Tuning a nanobody against a MaoC like domain-containing protein

The target is a MaoC like domain-containing protein: MLLGKTHKLGRKLEEISVGEKLSLTERIEDRDLLLYLGLTNDANPLYIQHDYASQTVYKKPIVPSIMLTGIITTAVSKYLPGPGSYIMKQEINFLKPVYHYATIQFLFEVTEINNDDQTVTIYVEAFDEIEERVLLANVLVSPPQII

The starting binder is a nanobody, numbered sequentially along its chain: QVQLVESGGGLVQAGGSLRLSCAASGRTFGIYRMGWYRQAPGKQRELVAAITKNGRTRYGDFVKGRFTISRGNAKNTVYLQMNSLSVEDTAVYYCAAEDVSLTPGEVRKADEFDYWGQGTQVTVSS

Computed backbone of the complex, before any changes:
Amino acid sequence: MLLGKTHKLGRKLEEISVGEKLSLTERIEDRDLLLYLGLTNDANPLYIQHDYASQTVYKKPIVPSIMLTGIITTAVSKYLPGPGSYIMKQEINFLKPVYHYATIQFLFEVTEINNDDQTVTIYVEAFDEIEERVLLANVLVSPPQII
Amino acid sequence: QVQLVESGGGLVQAGGSLRLSCAASGRTFGIYRMGWYRQAPGKQRELVAAITKNGRTRYGDFVKGRFTISRGNAKNTVYLQMNSLSVEDTAVYYCAAEDVSLTPGEVRKADEFDYWGQGTQVTVSS
Repeated sequence: MLLGKTHKLGRKLEEISVGEKLSLTERIEDRDLLLYLGLTNDANPLYIQHDYASQTVYKKPIVPSIMLTGIITTAVSKYLPGPGSYIMKQEINFLKPVYHYATIQFLFEVTEINNDDQTVTIYVEAFDEIEERVLLANVLVSPPQII
Repeated sequence: QVQLVESGGGLVQAGGSLRLSCAASGRTFGIYRMGWYRQAPGKQRELVAAITKNGRTRYGDFVKGRFTISRGNAKNTVYLQMNSLSVEDTAVYYCAAEDVSLTPGEVRKADEFDYWGQGTQVTVSS
């Protein structure tokens, strides 16, 4: 008994315009680190060991950069274009370390629509509490399509 | 709350130049984009120019290279340099600002602005 429900899919390519924007604000909390470590087995001492991190220029453990990427991919999956989207490529620059409990604002903008490839390019910037950029990215996305 | 204050409007001869400025004050952290719209009597507001936080610009088709939008030294100030003015440029010019943080989790359309100034009159005489 498959509920053949029309899940609320994201928008198709023809429903998306250059210049569309999305804002998300996230507080980075320690509990997500445990989930990241459990999922990836990435036990880099820079992320988890205060005694090691205190001896670096960072002074204390930093948020794994890939956790910030997860916020980007979630935004694509939920909002822009939304459910059913496929991420084909991400190019991300991590400009500044992020520490736990930071509040980060993510800004997304549609910068290009390619009708030949049926793709959307989304530019991403993220900012800390003092309005300094912590990352920038370009994300190439195939919007949801129904066969 | 954001307030926008325009200045620099006035009377100018055709072929002349004006420089408009707009300063934003108040809670300006979330302002992503600022710009200028104009409205002549009986007509709809139309985009003149807009500039994003990172300096990307967009102009209305009628501008044709005559106007340049720029950011000031203060993050929350924008300027509109208007050259080669003609009588068709006579209108009230409005500063506008987009604060994307007002609608977290909602997709915003390309020309969605949240704050507007009172407007400054530009009059071009022949």

All structures and binding effects here are computed predictions, not experimental findings.

The first mutant puts leucine in place of the binder's Lys53 and tyrosine in place of both Asn54 and Val100. With these included, it is predicted to far outbind the starting design. Leu53 keeps the contact with target Phe127 and adds Glu131. Asn54 only grazes the target, whereas Tyr54 lies against its Phe127 and Arg133 and hydrogen-bonds to its Glu131 backbone. Tyr100 adds hydrogen bonds to target Ser23 and Glu131. The larger rings plausibly fill empty space, though the substitutions share the credit. This becomes the working design.

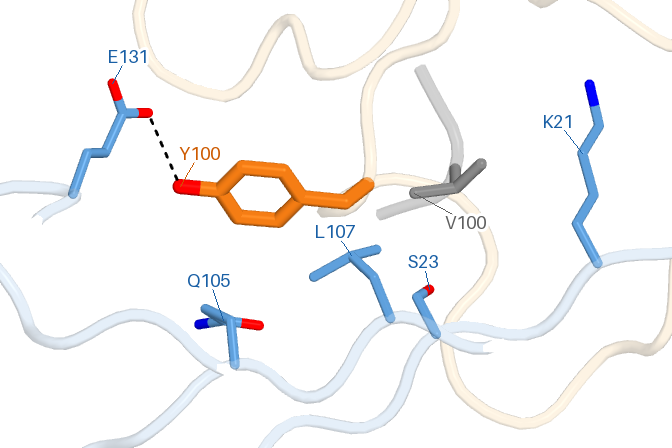
Tyrosine in place of Val100 near target Ser23, Gln105 and Glu131, with the old side chain gray, the new one orange and target residues blue. Each close-up shows one of several predicted models, with close polar atoms joined by dashes; the description keeps to bonds found in a majority of the models.

Next come aspartate in place of Tyr54, proline in place of Tyr100 and valine in place of Glu106. This binder is modelled to engage the target far less tightly than the working design. Asp54 rests only against target Tyr123, and Pro100 loses both of the tyrosine's hydrogen bonds. Position 106 stays peripheral, so the missing tyrosines are the likelier cause.

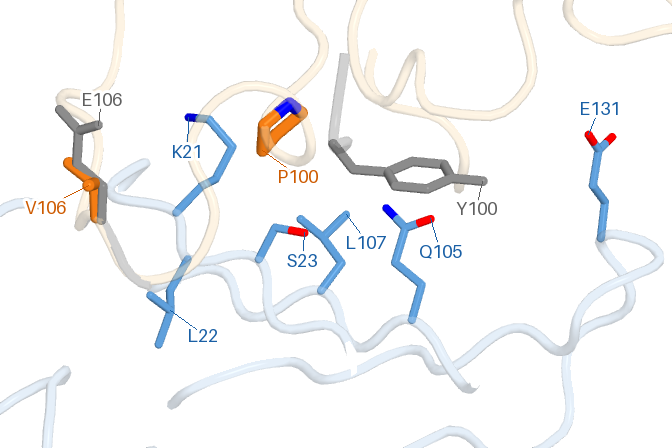
Proline at 100 and valine at 106, with target Lys21, Ser23, Leu107 and Glu131.

Another mutant has phenylalanine in place of Tyr32, lysine in place of Tyr54 and proline in place of Glu98. One would expect it to bind far more weakly, and no reliable bound arrangement emerges. It gives up Tyr32's hydrogen bond to target Glu125, the Tyr54 ring and Glu98's salt bridge to target Lys21, any of which could matter.

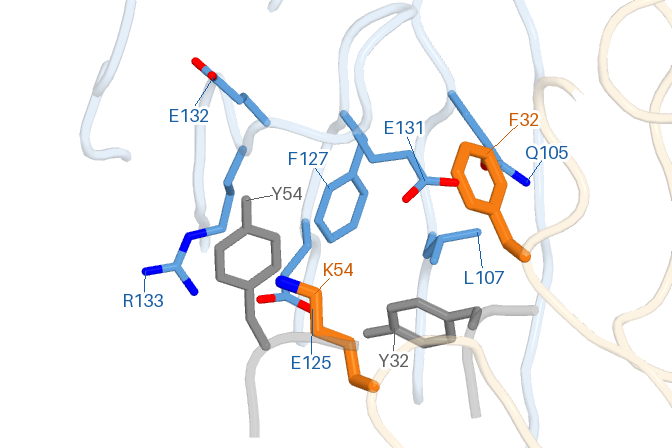
Phenylalanine at 32 and lysine at 54, with target Glu125, Phe127 and Arg133.

With histidine in place of Arg33, leucine in place of Tyr54, tyrosine in place of Arg56 and isoleucine in place of Arg58, the modelled complex appears far less stable. Its geometry is uncertain. In the working design all three arginines form salt bridges with target Glu109, so stripping their charge probably compounds the loss of Tyr54.

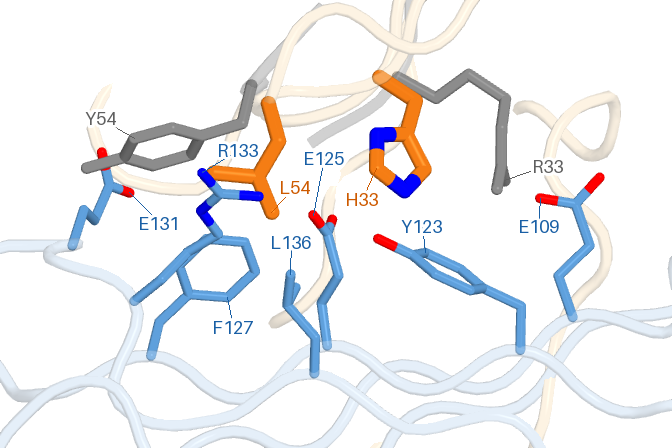
Leucine at 54 and histidine at 33, laid onto the working design's pose near target Glu109 and Phe127.

Once the sequence has asparagine in place of Gly30, serine in place of Pro104, leucine in place of Gly105 and aspartate in place of Lys109, predicted affinity is much lower. The binder cannot be placed with confidence. Gly105 normally pairs its backbone with that of target Ser23, and a bulky side chain may disturb this approach.

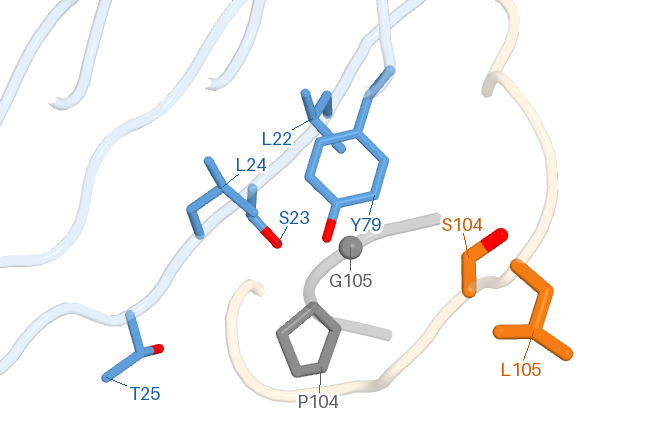
Leucine at 105 and serine at 104, laid onto the working design's pose near target Ser23 and Leu24.

The next mutant takes serine in place of both Phe29 and Thr103, and lysine in place of Glu106. Its complex is predicted to hold about as tightly as the working design, which stays unchanged. Ser29 gives up most of the contact with target Glu131, while positions 103 and 106 only skim the target before and after. These side chains seem to contribute little.

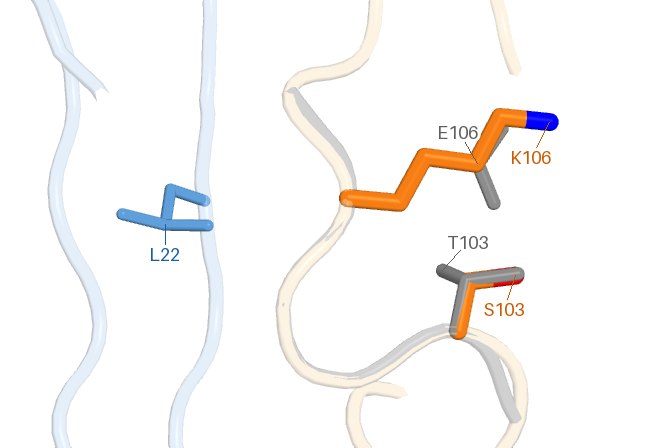
Lysine at 106 and serine at 103, with target Leu22.

As long as isoleucine in place of Glu106 is included, with nothing else changed, the binder is predicted to outbind the working design. Like the glutamate, Ile106 hardly reaches target Lys21 and Leu22, but its neighbor Val107 now settles against Leu22. The benefit may be indirect, through the shape of the binder's CDR3 loop. Ile106 joins the working design.

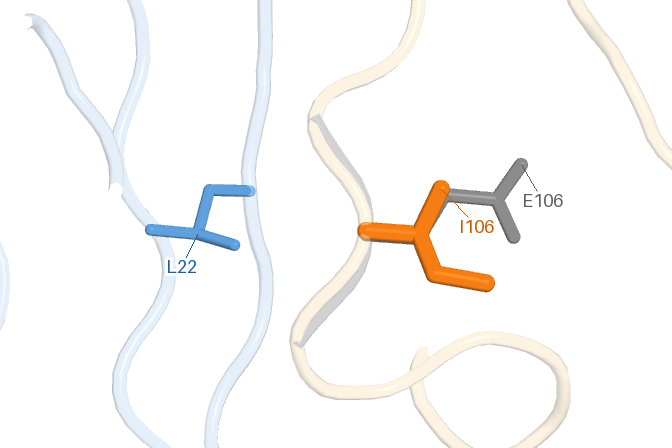
Isoleucine in place of Glu106, with target Leu22.

The binder bearing arginine in place of Tyr32, threonine in place of Tyr54 and isoleucine in place of Tyr100 is modelled to engage the target far less tightly. All three tyrosines lean on target Phe127, and none of their replacements does. Arg32 gains a salt bridge to target Glu125, but the binder shifts, and Arg33 and Arg56 lose theirs to target Glu109. The aromatic cluster may help set the binder's orientation.

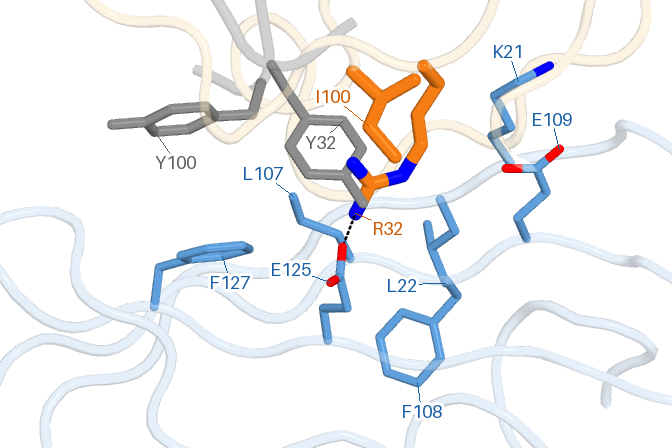
Isoleucine at 100 and arginine at 32, with target Lys21, Leu107, Glu125 and Phe127.

Now take lysine in place of Phe29, asparagine in place of Gly30, valine in place of Pro104 and aspartate in place of Glu112. One would expect this mutant to bind more tightly. Pro104 only brushes target Ser23, whereas Val104 sits against target Leu24. Asp112 keeps a backbone hydrogen bond to target Lys21, and positions 29 and 30 make little contact. Val104 is a tempting explanation but is not isolated, and Tyr100 actually loses contact with target Leu107 and its hydrogen bond to Glu131. All four substitutions enter the working design.

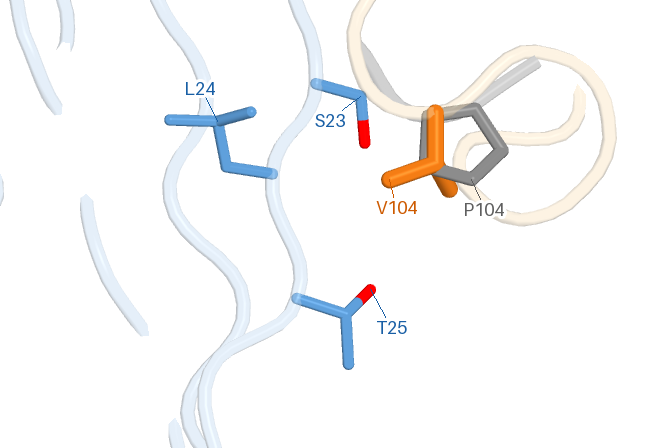
Valine in place of Pro104, with target Ser23, Leu24 and Thr25.

Carrying arginine in place of Tyr32, tyrosine in place of Arg56 and phenylalanine in place of Tyr100, the computed complex appears far less stable. Position 32 leaves target Glu125 and Phe127 for Gln105 and Glu131. Tyr56 cannot keep the salt bridge to target Glu109, and Phe100 loses the backbone hydrogen bond to target Ser23. Several new contacts form, apparently without making up for the old.

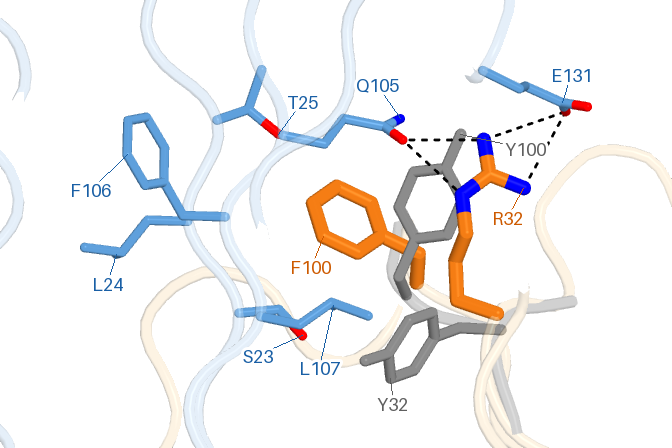
Phenylalanine at 100 and arginine at 32, with target Ser23, Gln105, Leu107 and Glu131.

Once lysine is in place of Phe113, predicted affinity is much lower. The phenylalanine scarcely meets target Lys21, but the lysine brings a like charge close to it. Repulsion is a reasonable inference, and losing the ring may also unsettle the loop. Elsewhere, Tyr54 loses packing against target Glu125 and Glu131.

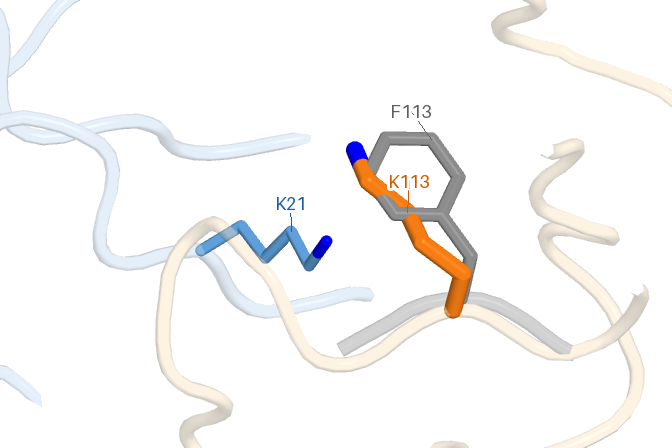
Lysine in place of Phe113, with target Lys21.

Another mutant combines lysine in place of Arg56, serine in place of Glu98, arginine in place of Gly105 and threonine in place of Lys109. Its complex is predicted to hold far less tightly, with no dependable structure to inspect. Serine and threonine cannot maintain the salt bridges from Glu98 to target Lys21 and from Lys109 to target Glu20. Bulk at 105 is again a suspect.

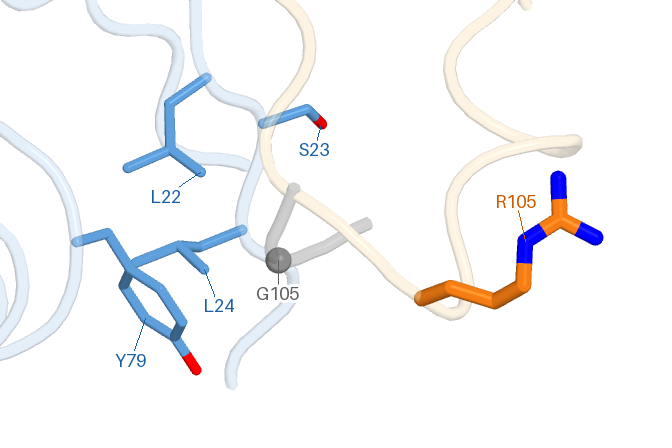
Arginine in place of Gly105, laid onto the working design's pose near target Ser23 and Tyr79.

With only phenylalanine in place of Tyr32, the binder is expected to underperform the working design by a wide margin. The ring still rests on target Leu107 and Phe127, but without the hydroxyl the hydrogen bond to target Glu125 disappears, and Tyr54 also loses its packing there. That small polar group appears to be an anchor.

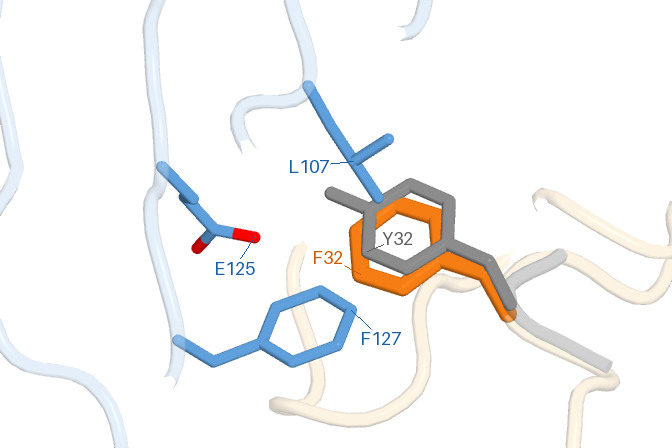
Phenylalanine in place of Tyr32, with target Leu107, Glu125 and Phe127.

The binder bearing leucine in place of Arg58, isoleucine in place of Val104 and glutamine in place of Arg108 is modelled to engage the target far less tightly. Position 58 is by now marginal, Ile104 still meets target Leu24, and Gln108 preserves the backbone pairing with target Lys21. Leu53 slips off target Glu131, but the contacts do not explain so large a drop.

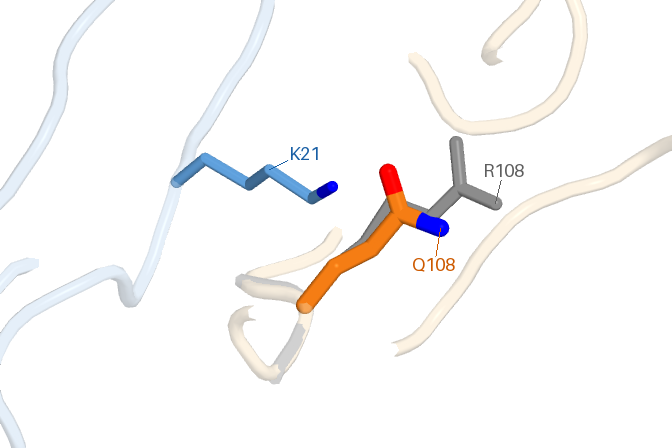
Glutamine in place of Arg108, with target Lys21.

Next are tyrosine in place of Thr103, methionine in place of Val104 and glutamine in place of Val107. One would expect far weaker binding. Tyr103 gains contacts along target Lys21 to Ser23, but Met104 leaves target Leu24. Gln107 hydrogen-bonds to the target's Tyr79 backbone while abandoning its Glu20, Leu22 and Leu80. A polar amide probably suits this largely greasy patch poorly.

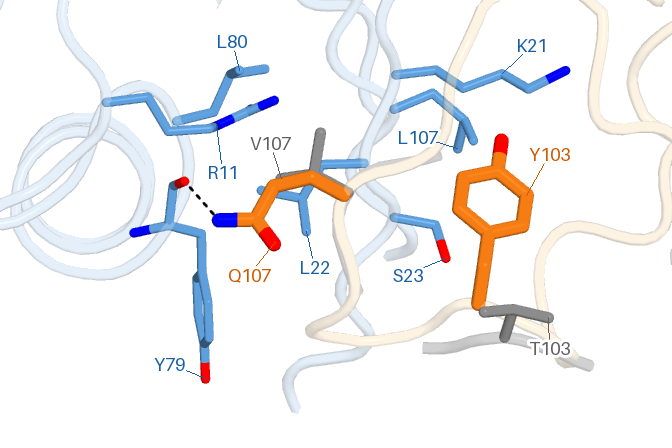
Glutamine at 107 and tyrosine at 103, with target Arg11, Leu22, Tyr79 and Leu80.

Carrying asparagine in place of Tyr54, a return to the starting residue, the modelled complex appears less stable. Asn54 hydrogen-bonds to target Glu125 and still touches Arg133, but loses target Phe127 and the bond to the Glu131 backbone. This lone substitution supports a contribution from Tyr54 itself, probably through its reach and broad ring.

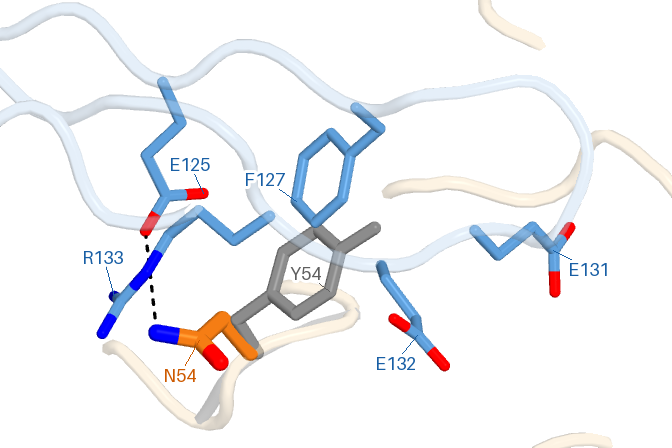
Asparagine in place of Tyr54, with target Glu125, Phe127, Glu131 and Arg133.

The best design overall is the working design carrying Lys29, Asn30, Leu53, Tyr54, Tyr100, Val104, Ile106 and Asp112, and it is predicted to bind far better than the start: QVQLVESGGGLVQAGGSLRLSCAASGRTKNIYRMGWYRQAPGKQRELVAAITLYGRTRYGDFVKGRFTISRGNAKNTVYLQMNSLSVEDTAVYYCAAEDYSLTVGIVRKADDFDYWGQGTQVTVSS

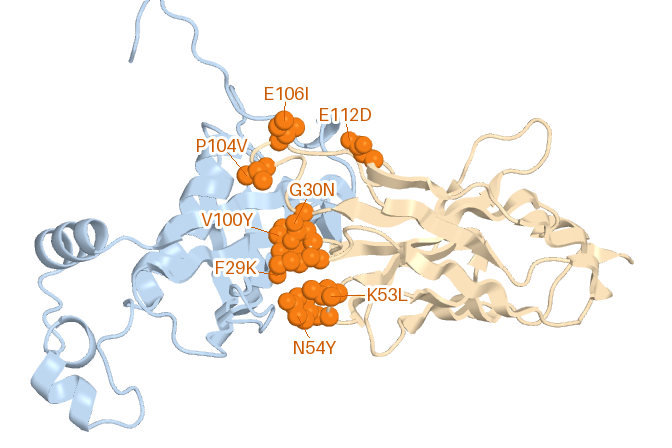
The final complex, with the target pale blue, the binder pale orange and side chains that differ from the start as orange spheres.

For this target, the predictions favor tyrosines at binder positions 32, 54 and 100, gathered around target Phe127. The evidence is cleanest for Tyr54 and for the Tyr32 hydroxyl that reaches target Glu125. They also favor complementary charges, with Arg33 and Arg56 facing target Glu109, Glu98 facing target Lys21 and Lys109 facing target Glu20, although these are only changed in combination.

In CDR3, the predictions favor backbone hydrogen bonds to the target strand at Lys21 and Ser23, with glycine at 105 and isoleucine at 106. Compact hydrophobic side chains appear to suit 104, against target Leu24, and 107, against target Leu22, Tyr79 and Leu80. The predictions argue against removing the tyrosines or placing lysine at 113 beside target Lys21 and, less certainly, against bulk at 105 or a polar side chain at 107.